Side-chain swaps in a nanobody against a Paenibacillus DUF1934 protein

A tyrosine on one of the target's strands gave this site a mixed character, offering a ring to pack against and a hydroxyl for hydrogen bonding. The target was a DUF1934 domain-containing protein from Paenibacillus, possibly just one domain of it. All structures and effects described here came from computational prediction, and none was measured.

Target sequence: MNEKRRVLIALESKQDGGAKTVQTFRGQFYPKDRSVYVRYDEDDELHGTVRTLLRWTPGELSLTRRGGVESEQTFAAGSRRPGRYRSPHLSFPLETETTELTAEQGGCGLPLTLQWSYTLHIGQQESSRFQLRLHIREDNS

Starting nanobody: QVQLVESGGGLVQPGRSLRLSCAASGYIFSIDEMAWYRQAPGKQRELVASIIDGVYTAYADSVKGRFTISRDNGKNTVYLQMNSLKPEDTAVYYCNVINRDYWGQGTQVTVSS

Backbone model:
Amino acid sequence: MNEKRRVLIALESKQDGGAKTVQTFRGQFYPKDRSVYVRYDEDDELHGTVRTLLRWTPGELSLTRRGGVESEQTFAAGSRRPGRYRSPHLSFPLETETTELTAEQGGCGLPLTLQWSYTLHIGQQESSRFQLRLHIREDNS
Amino acid sequence: QVQLVESGGGLVQPGRSLRLSCAASGYIFSIDEMAWYRQAPGKQRELVASIIDGVYTAYADSVKGRFTISRDNGKNTVYLQMNSLKPEDTAVYYCNVINRDYWGQGTQVTVSS
């Protein structure tokens, strides 16, 4: 149950009620007691590798990105949490105001489905609203 | 599957204006920085301007005050308004989502008398 597992990750997102988009990744799943960690990489010819670490516990989800782009975002239903974003060109604090965060998890930890909705606040402004669904399943290939 | 399509390039005289468009199909993840880069013959690709969510922008020193980047929320379209064009602005202009390896095909801008 605490073993590293290879996973396929599907991320669906909508911004401000717009069209749904889907991305897929291959990554690693690390169950640890009450927490789940998921890690995947994105390679960019110009900006290098960006590694995403997702940490989930019941009630709280965090996303940390490191590499050519860095960011930290925390989502917890009913709360507004601080974060940040940094690229070679821009750096600024941000906040995420999360309205819902739900999860469905299989008996052995997978599949795992996370859904959350939040409002992004940048520069003291209410910016965009996002709705996300993350589906993680074992990669048996 | 992100696709980026640039348009609006062309041949113009010095001092004139052009507006470039970049249509991004279907990509949204949490927060994305979108950018225009350019590459002149024999030179490295360089940042021209970048934007997050219409709020924060960055510009190369060589284009400040002449170029304006903007974003159409909900359409995933980024624009580059290029005023007071100079021969030094001649390049292929590329649209990019900075934290993703997604590039368009580029659009040629040529500034010449």

Numbering runs sequentially along each chain, without an antibody scheme. That tyrosine, target Y85, faced the binder's CDR1 and CDR2 loops along with target L90 and F92, while CDR3 met a charged region around target E42, D44 and R65. Every swap was made in the binder, on the best sequence up to that point, called the working design.

Trial 1 was S30T+N99G. Binder S30 had hydrogen bonded to target Q73 and Y118, and N99 had rested against target R65 and V69. The pair was predicted to be beneficial and was kept. T30 held the Q73 bond and packed against Y118, while the G99 backbone bonded to target H47. The added methyl or glycine's flexibility may have improved the fit, but the two were not separated.

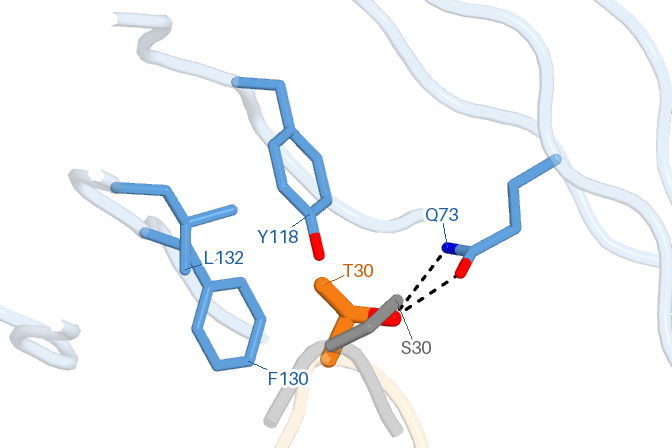
S30T near target Q73 and Y118, with the old side chain gray, the new one orange and target residues blue. Only one of the repeated predictions is pictured each time, with dashes for its possible hydrogen bonds; the text counts only contacts that most of the models share.

Trial 2 was E33Q+D101Y. Binder E33 had hydrogen bonded to target Y85 and S87 and touched L90, while binder D101 lay against the similarly charged target D44. The result was a large predicted loss, and the pair was dropped. Q33 kept the hydrogen bonds but left L90, and Y101 contacted target D43 and D44. Either the missing charge at 33 or the bulk at 101 could have been responsible.

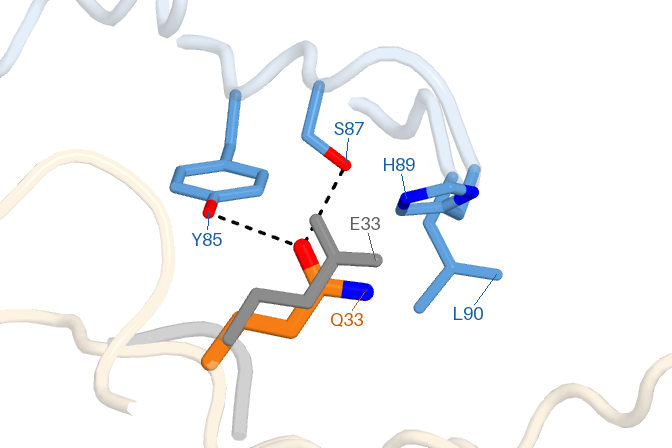
E33Q beside target Y85, S87, H89 and L90.

Trial 3, I98N, replaced a CDR3 isoleucine that leaned on target H47. It was computed to be strongly unfavorable, so I98 stayed. The asparagine still touched H47 and even hydrogen bonded to it, but binder Y37 lost its packing there. This suggested that nonpolar cover around the histidine was worth more than an added polar bond.

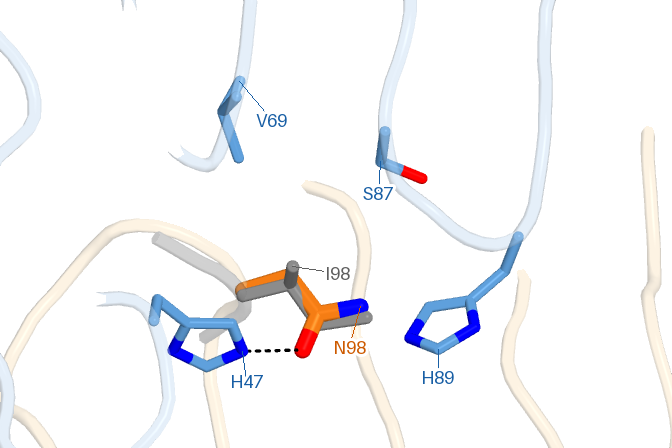
I98N with target H47, V69, S87 and H89.

Trial 4 combined D53L+I98D. Binder D53, in CDR2, had hydrogen bonded to target S127, and I98 had contacted target H47. The variant came out far behind in the prediction and was discarded. It could not be placed reliably on the target. Given trial 3, a charged group at 98 was the likelier culprit.

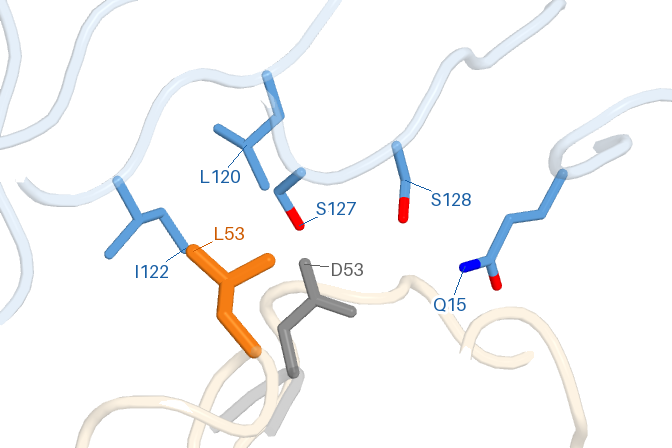
D53L, with the variant laid onto the earlier design's pose, near target L120, I122 and S127.

Trial 5 made I28Y at a CDR1 position with no consistent target contact. It was predicted to be neutral and was not adopted. The tyrosine reached target Q23, and binder F29 picked up target L132, so extra contacts alone did not ensure a gain.

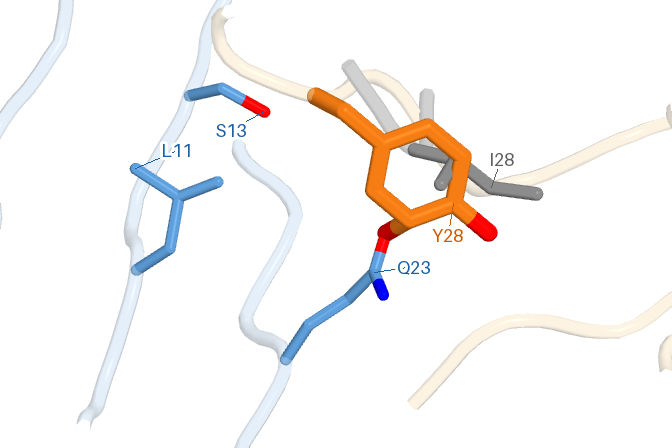
I28Y near target L11, S13 and Q23.

Trial 6 was I52F+V55M in CDR2. I52 had packed against target Y85, L90 and F92, and V55 against target I122. The pair came out about level in the prediction, leaving the working design unchanged. F52 traded L90 for I122, and M55 extended to target Q125. This hydrophobic patch seemed to accommodate larger side chains without a net benefit.

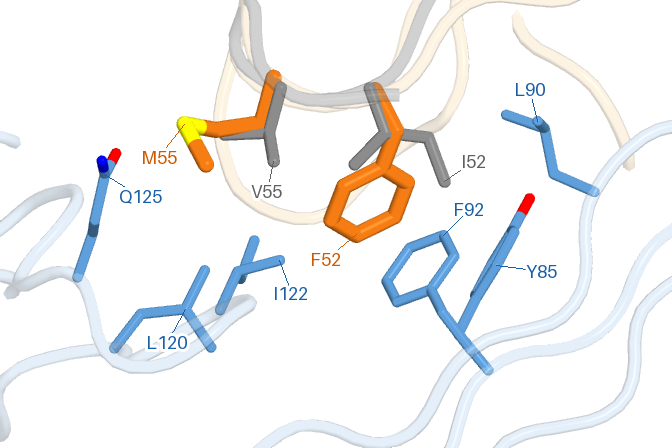
I52F+V55M among target Y85, L90, F92, I122 and Q125.

Trial 7, E33V+I98L, changed both the glutamate bonded to target Y85 and S87 and the isoleucine on target H47. It gave a large predicted loss and was set aside. No dependable binding geometry emerged. Valine cannot make glutamate's side-chain hydrogen bonds, a plausible cause, though leucine's different branching may also have mattered.

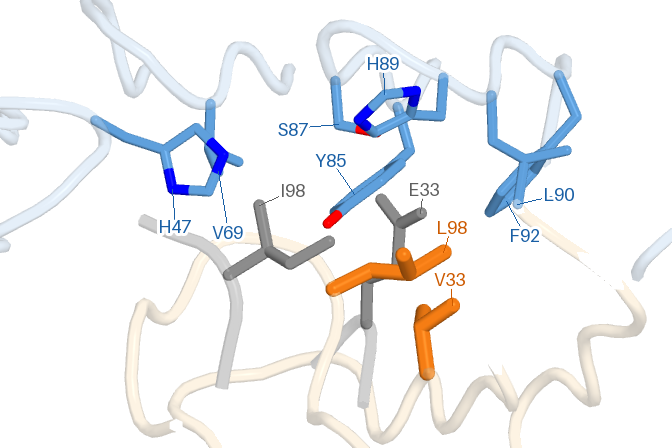
E33V+I98L with target H47, Y85, S87 and L90.

Trial 8 was Y27L+E33F. Binder Y27 had only grazed target T21 and Q23, whereas E33 engaged target Y85, S87 and L90. The pair was computed to be highly unfavorable and was not kept. Its position on the target was uncertain, but a bulky, nonpolar ring probably suited the hydroxyls of Y85 and S87 poorly.

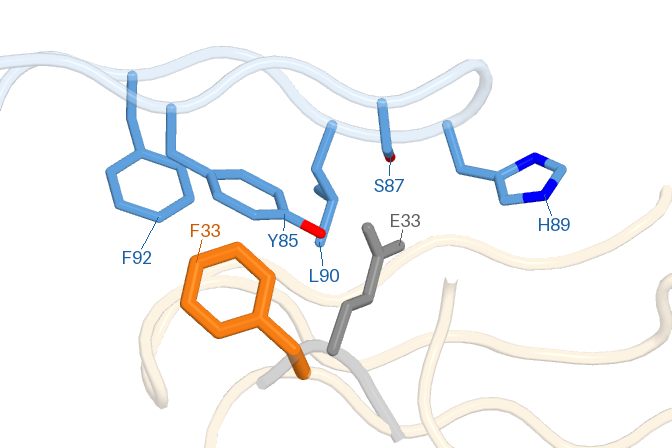
E33F, with the variant overlaid on the earlier design's pose, beside target Y85, S87 and L90.

Trial 9 made E33S alone, again at the partner of target Y85 and S87. It was predicted to be strongly deleterious, and E33 remained. The complex was too uncertain to read contacts from, but this time the effect belonged to position 33. Serine is polar, so what was missing was presumably glutamate's reach, its charge or both.

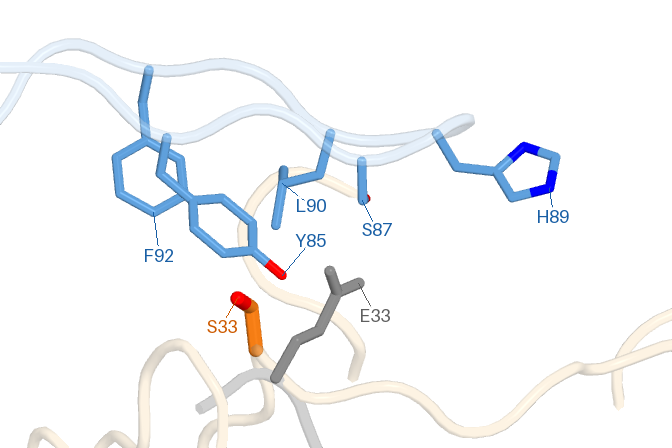
E33S near target Y85, S87, H89 and L90.

Trial 10 was I31F+I52F+D53M. Binder I31 had touched target Y85, L94 and L120, I52 had touched target Y85, L90 and F92, and D53 had bonded to target S127. The set came out ahead in the prediction and became the working design. F31 added target Q73, F52 again exchanged L90 for target I122, and M53 lay against L120 and I122. Fuller coverage of the hydrophobic patch was a likely reason. Since I52F had also appeared in a neutral pair, the gain may have depended on its new companions.

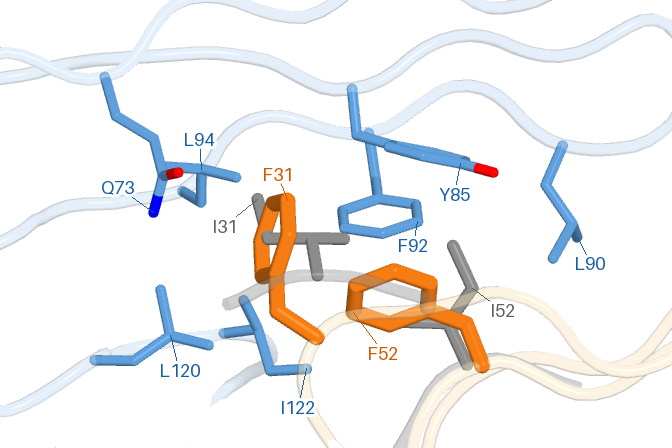
I31F+I52F among target Q73, Y85, F92, L94, L120 and I122.

Trial 11 was Y27Q+E33L+Y56F. Binder Y27 now rested on target Q23, E33 still bonded to target Y85 and S87, and Y56 covered target L90 and F92. A large predicted loss ruled the set out, and the model offered no trustworthy arrangement. Losing the carboxylate at 33 fitted the earlier results, although the other swaps could have contributed.

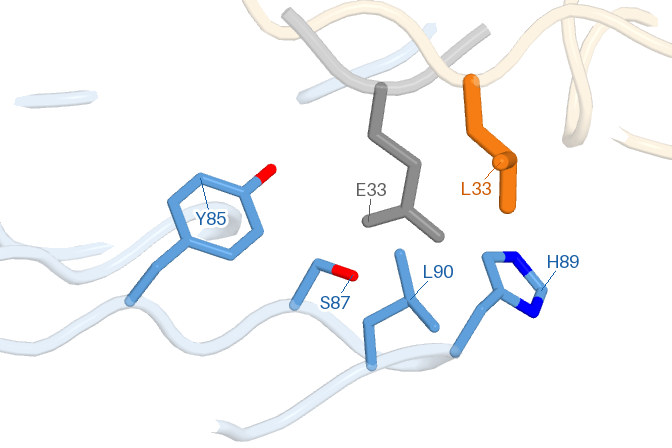
E33L beside target Y85, S87, H89 and L90.

Trial 12, F29L+Y102M, altered residues that only brushed the target, F29 at Q15 and Y102 at Q23. It was computed to be favorable and was carried forward. L29 made no lasting contact, while M102 settled against Q23. Binder I28 gained packing with target K14 and Q15, and binder T30 bonded to Q15, although binder F31 left target Q73 and L94. The benefit may have been indirect, through a resettling of CDR1.

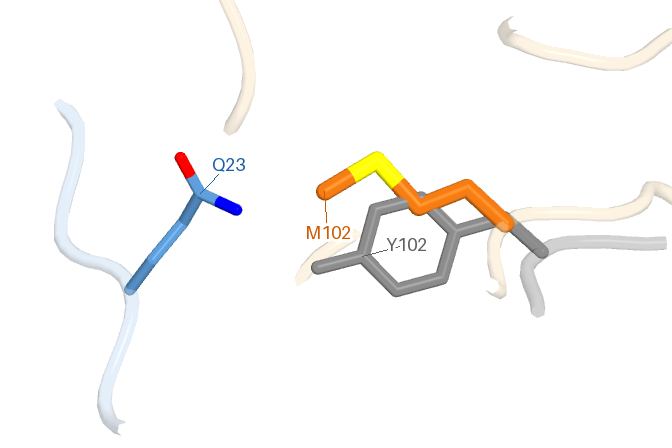
Y102M next to target Q23.

Trial 13, T30S+G99N, restored two starting residues. T30 had been hydrogen bonding to target Q15, and the G99 backbone to target R65. The reversal came out behind in the prediction and was dropped. S30 only skimmed target Q15 and F130, N99 touched target V69, and binder I28 lost target K14 and Q15. The lost bonds and packing were a plausible cause, and the result agreed with trial 1, again without separating the positions.

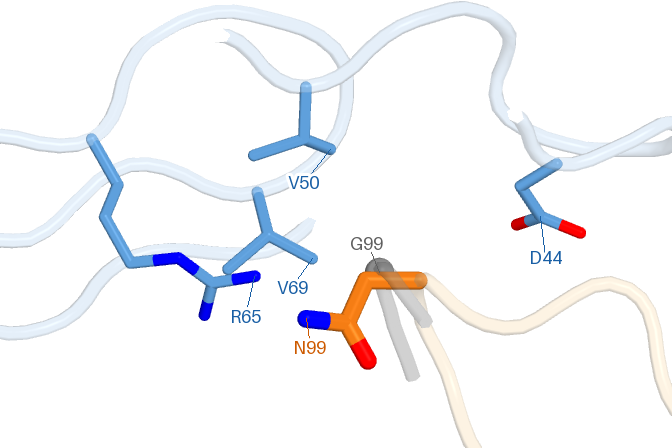
G99N with target D44, V50, R65 and V69.

Trial 14 was F52W+T57N. Binder F52 had sat among target Y85, F92, L120 and I122, while T57 scarcely reached target L90. The pair was predicted to be strongly deleterious and was rejected. W52 kept those neighbors and added target L94, N57 had no stable contact, and the nanobody shifted, taking its I28 off target K14 and Q15. Tryptophan may have been too large to fit without moving the rest of the interface.

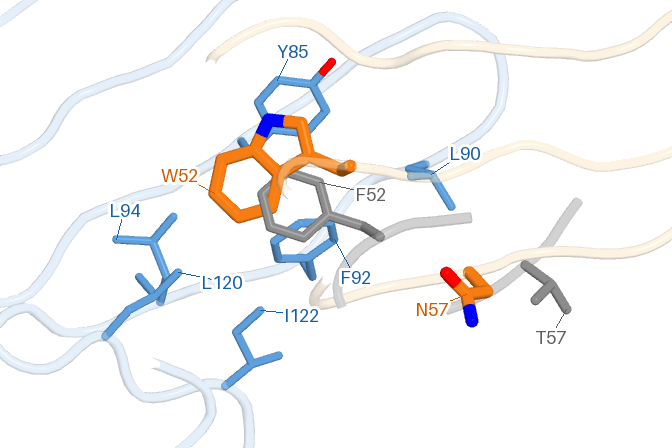
F52W+T57N among target Y85, L90, F92, L94, L120 and I122.

Trial 15, D101G, replaced a CDR3 aspartate that touched target D43 and lay close to target D44. It gave a predicted gain and joined the working design. The G101 backbone and binder N96 both hydrogen bonded to D44, and binder W103 packed against target E45. Removing the carboxylate probably relieved repulsion and let the loop settle onto this acidic stretch.

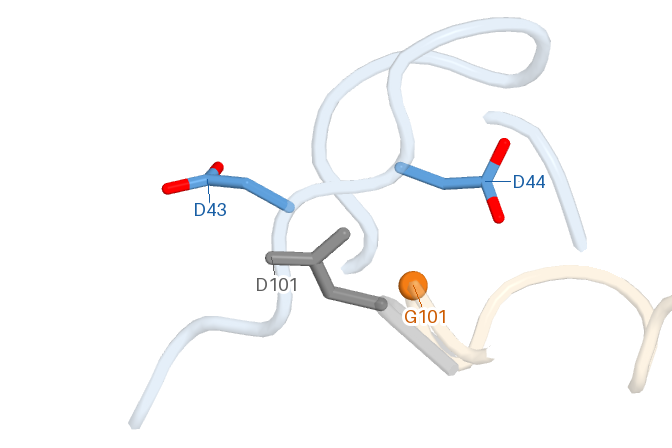
D101G beside target D43 and D44.

Trial 16 was Y27S+N96S+G101V. Binder Y27 had contacted target Q23, and N96 and G101 had both bonded to target D44. The set came out far behind in the prediction and was not retained. Both serines made only glancing contacts, V101 pressed against target E42, D43 and D44, and binder I28 lost its packing. A new salt bridge from binder D32 to target R65 apparently could not offset that and the missing D44 bonds.

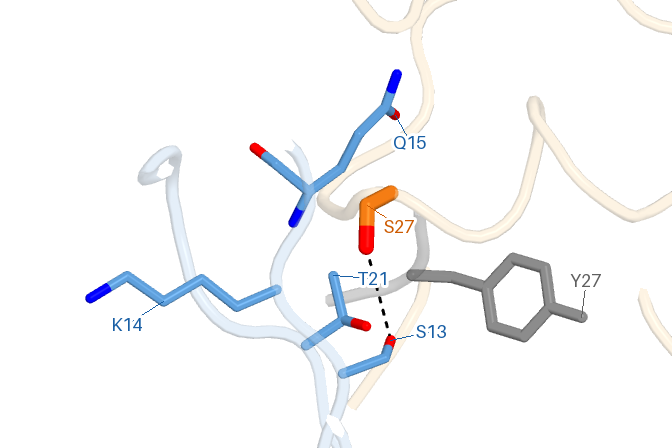
Y27S, with the old binder laid onto the new pose, near target S13, K14, Q15 and T21.

Trial 17, M102D, changed a methionine that by then only lightly touched target Q23 and D44. It was computed to be unfavorable, so M102 stayed. D102 remained at the edge of D44, while binder I28, F31 and F52 each lost some packing. Putting negative charge back near the acidic stretch was a likely cost.

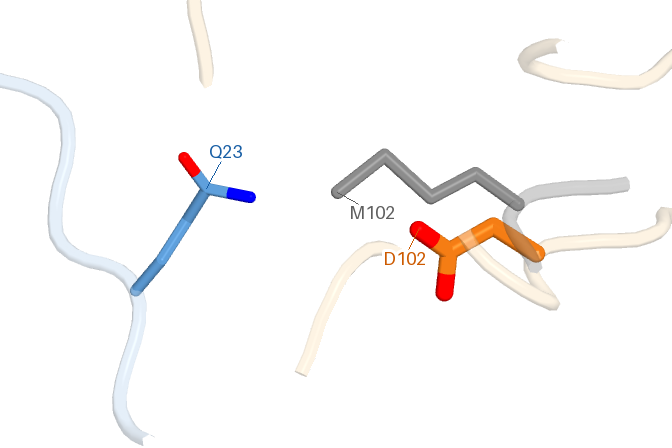
M102D next to target Q23.

Trial 18 was Y27R+G99S+R100F. Binder Y27 had lain on target Q23, G99 had bonded to target R65, and R100 had formed a salt bridge with target E42 despite sitting near the positive R65. The outcome was a large predicted loss, and the set was dropped. R27 moved to target T21, S99 added a side-chain bond to R65, and F100 touched Q23 and E42. Losing the salt bridge, or binder I28's packing along target S13 to Q15, may have been responsible.

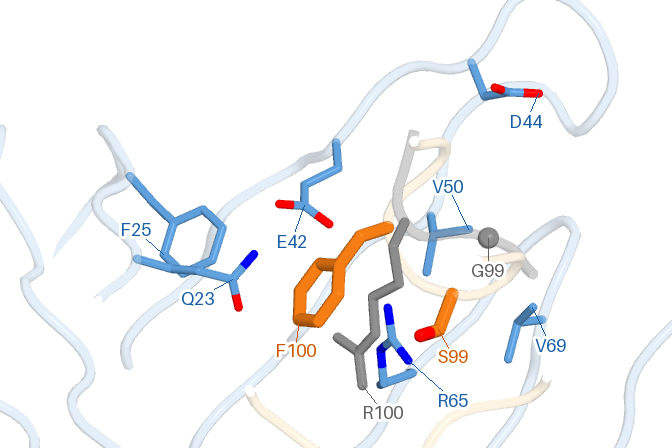
G99S+R100F with target Q23, E42, D44 and R65.

The best design overall was the one from trial 15, carrying F29L+S30T+I31F+I52F+D53M+N99G+D101G+Y102M. It came out far ahead of the start in the prediction, with a confidently modelled interface.

Final nanobody: QVQLVESGGGLVQPGRSLRLSCAASGYILTFDEMAWYRQAPGKQRELVASIFMGVYTAYADSVKGRFTISRDNGKNTVYLQMNSLKPEDTAVYYCNVIGRGMWGQGTQVTVSS

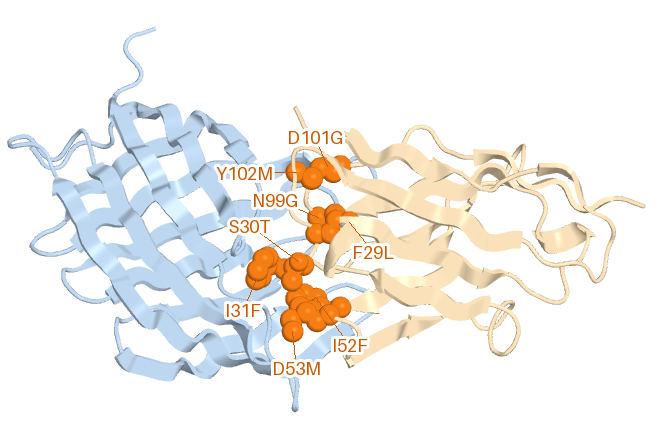
The whole final complex, with the target pale blue, the binder pale orange and side chains that differ from the start as orange spheres.

The predictions most clearly favored keeping glutamate at binder position 33, against target Y85 and S87, and isoleucine at 98, against target H47. Every variant that changed either fell far behind, including a single swap at each. They also favored hydrophobic cover from binder F31, F52 and M53, gained as a group, over the target patch of Y85, F92, L120, I122 and F130. Binder Y56 bordered that patch, while framework Y37 and W103, never varied, met the target's D44 to H47 stretch.

In CDR3, the favored design used glycines at 99 and 101 to offer backbone hydrogen bonds to target R65 and D44, and kept R100 paired with target E42. In CDR1, it placed I28 and T30 against target Q15. The predictions argued against acidic side chains at binder 101 and 102, polar ones at 98 and, less certainly because other swaps came along, tryptophan at 52 or added bulk at 101.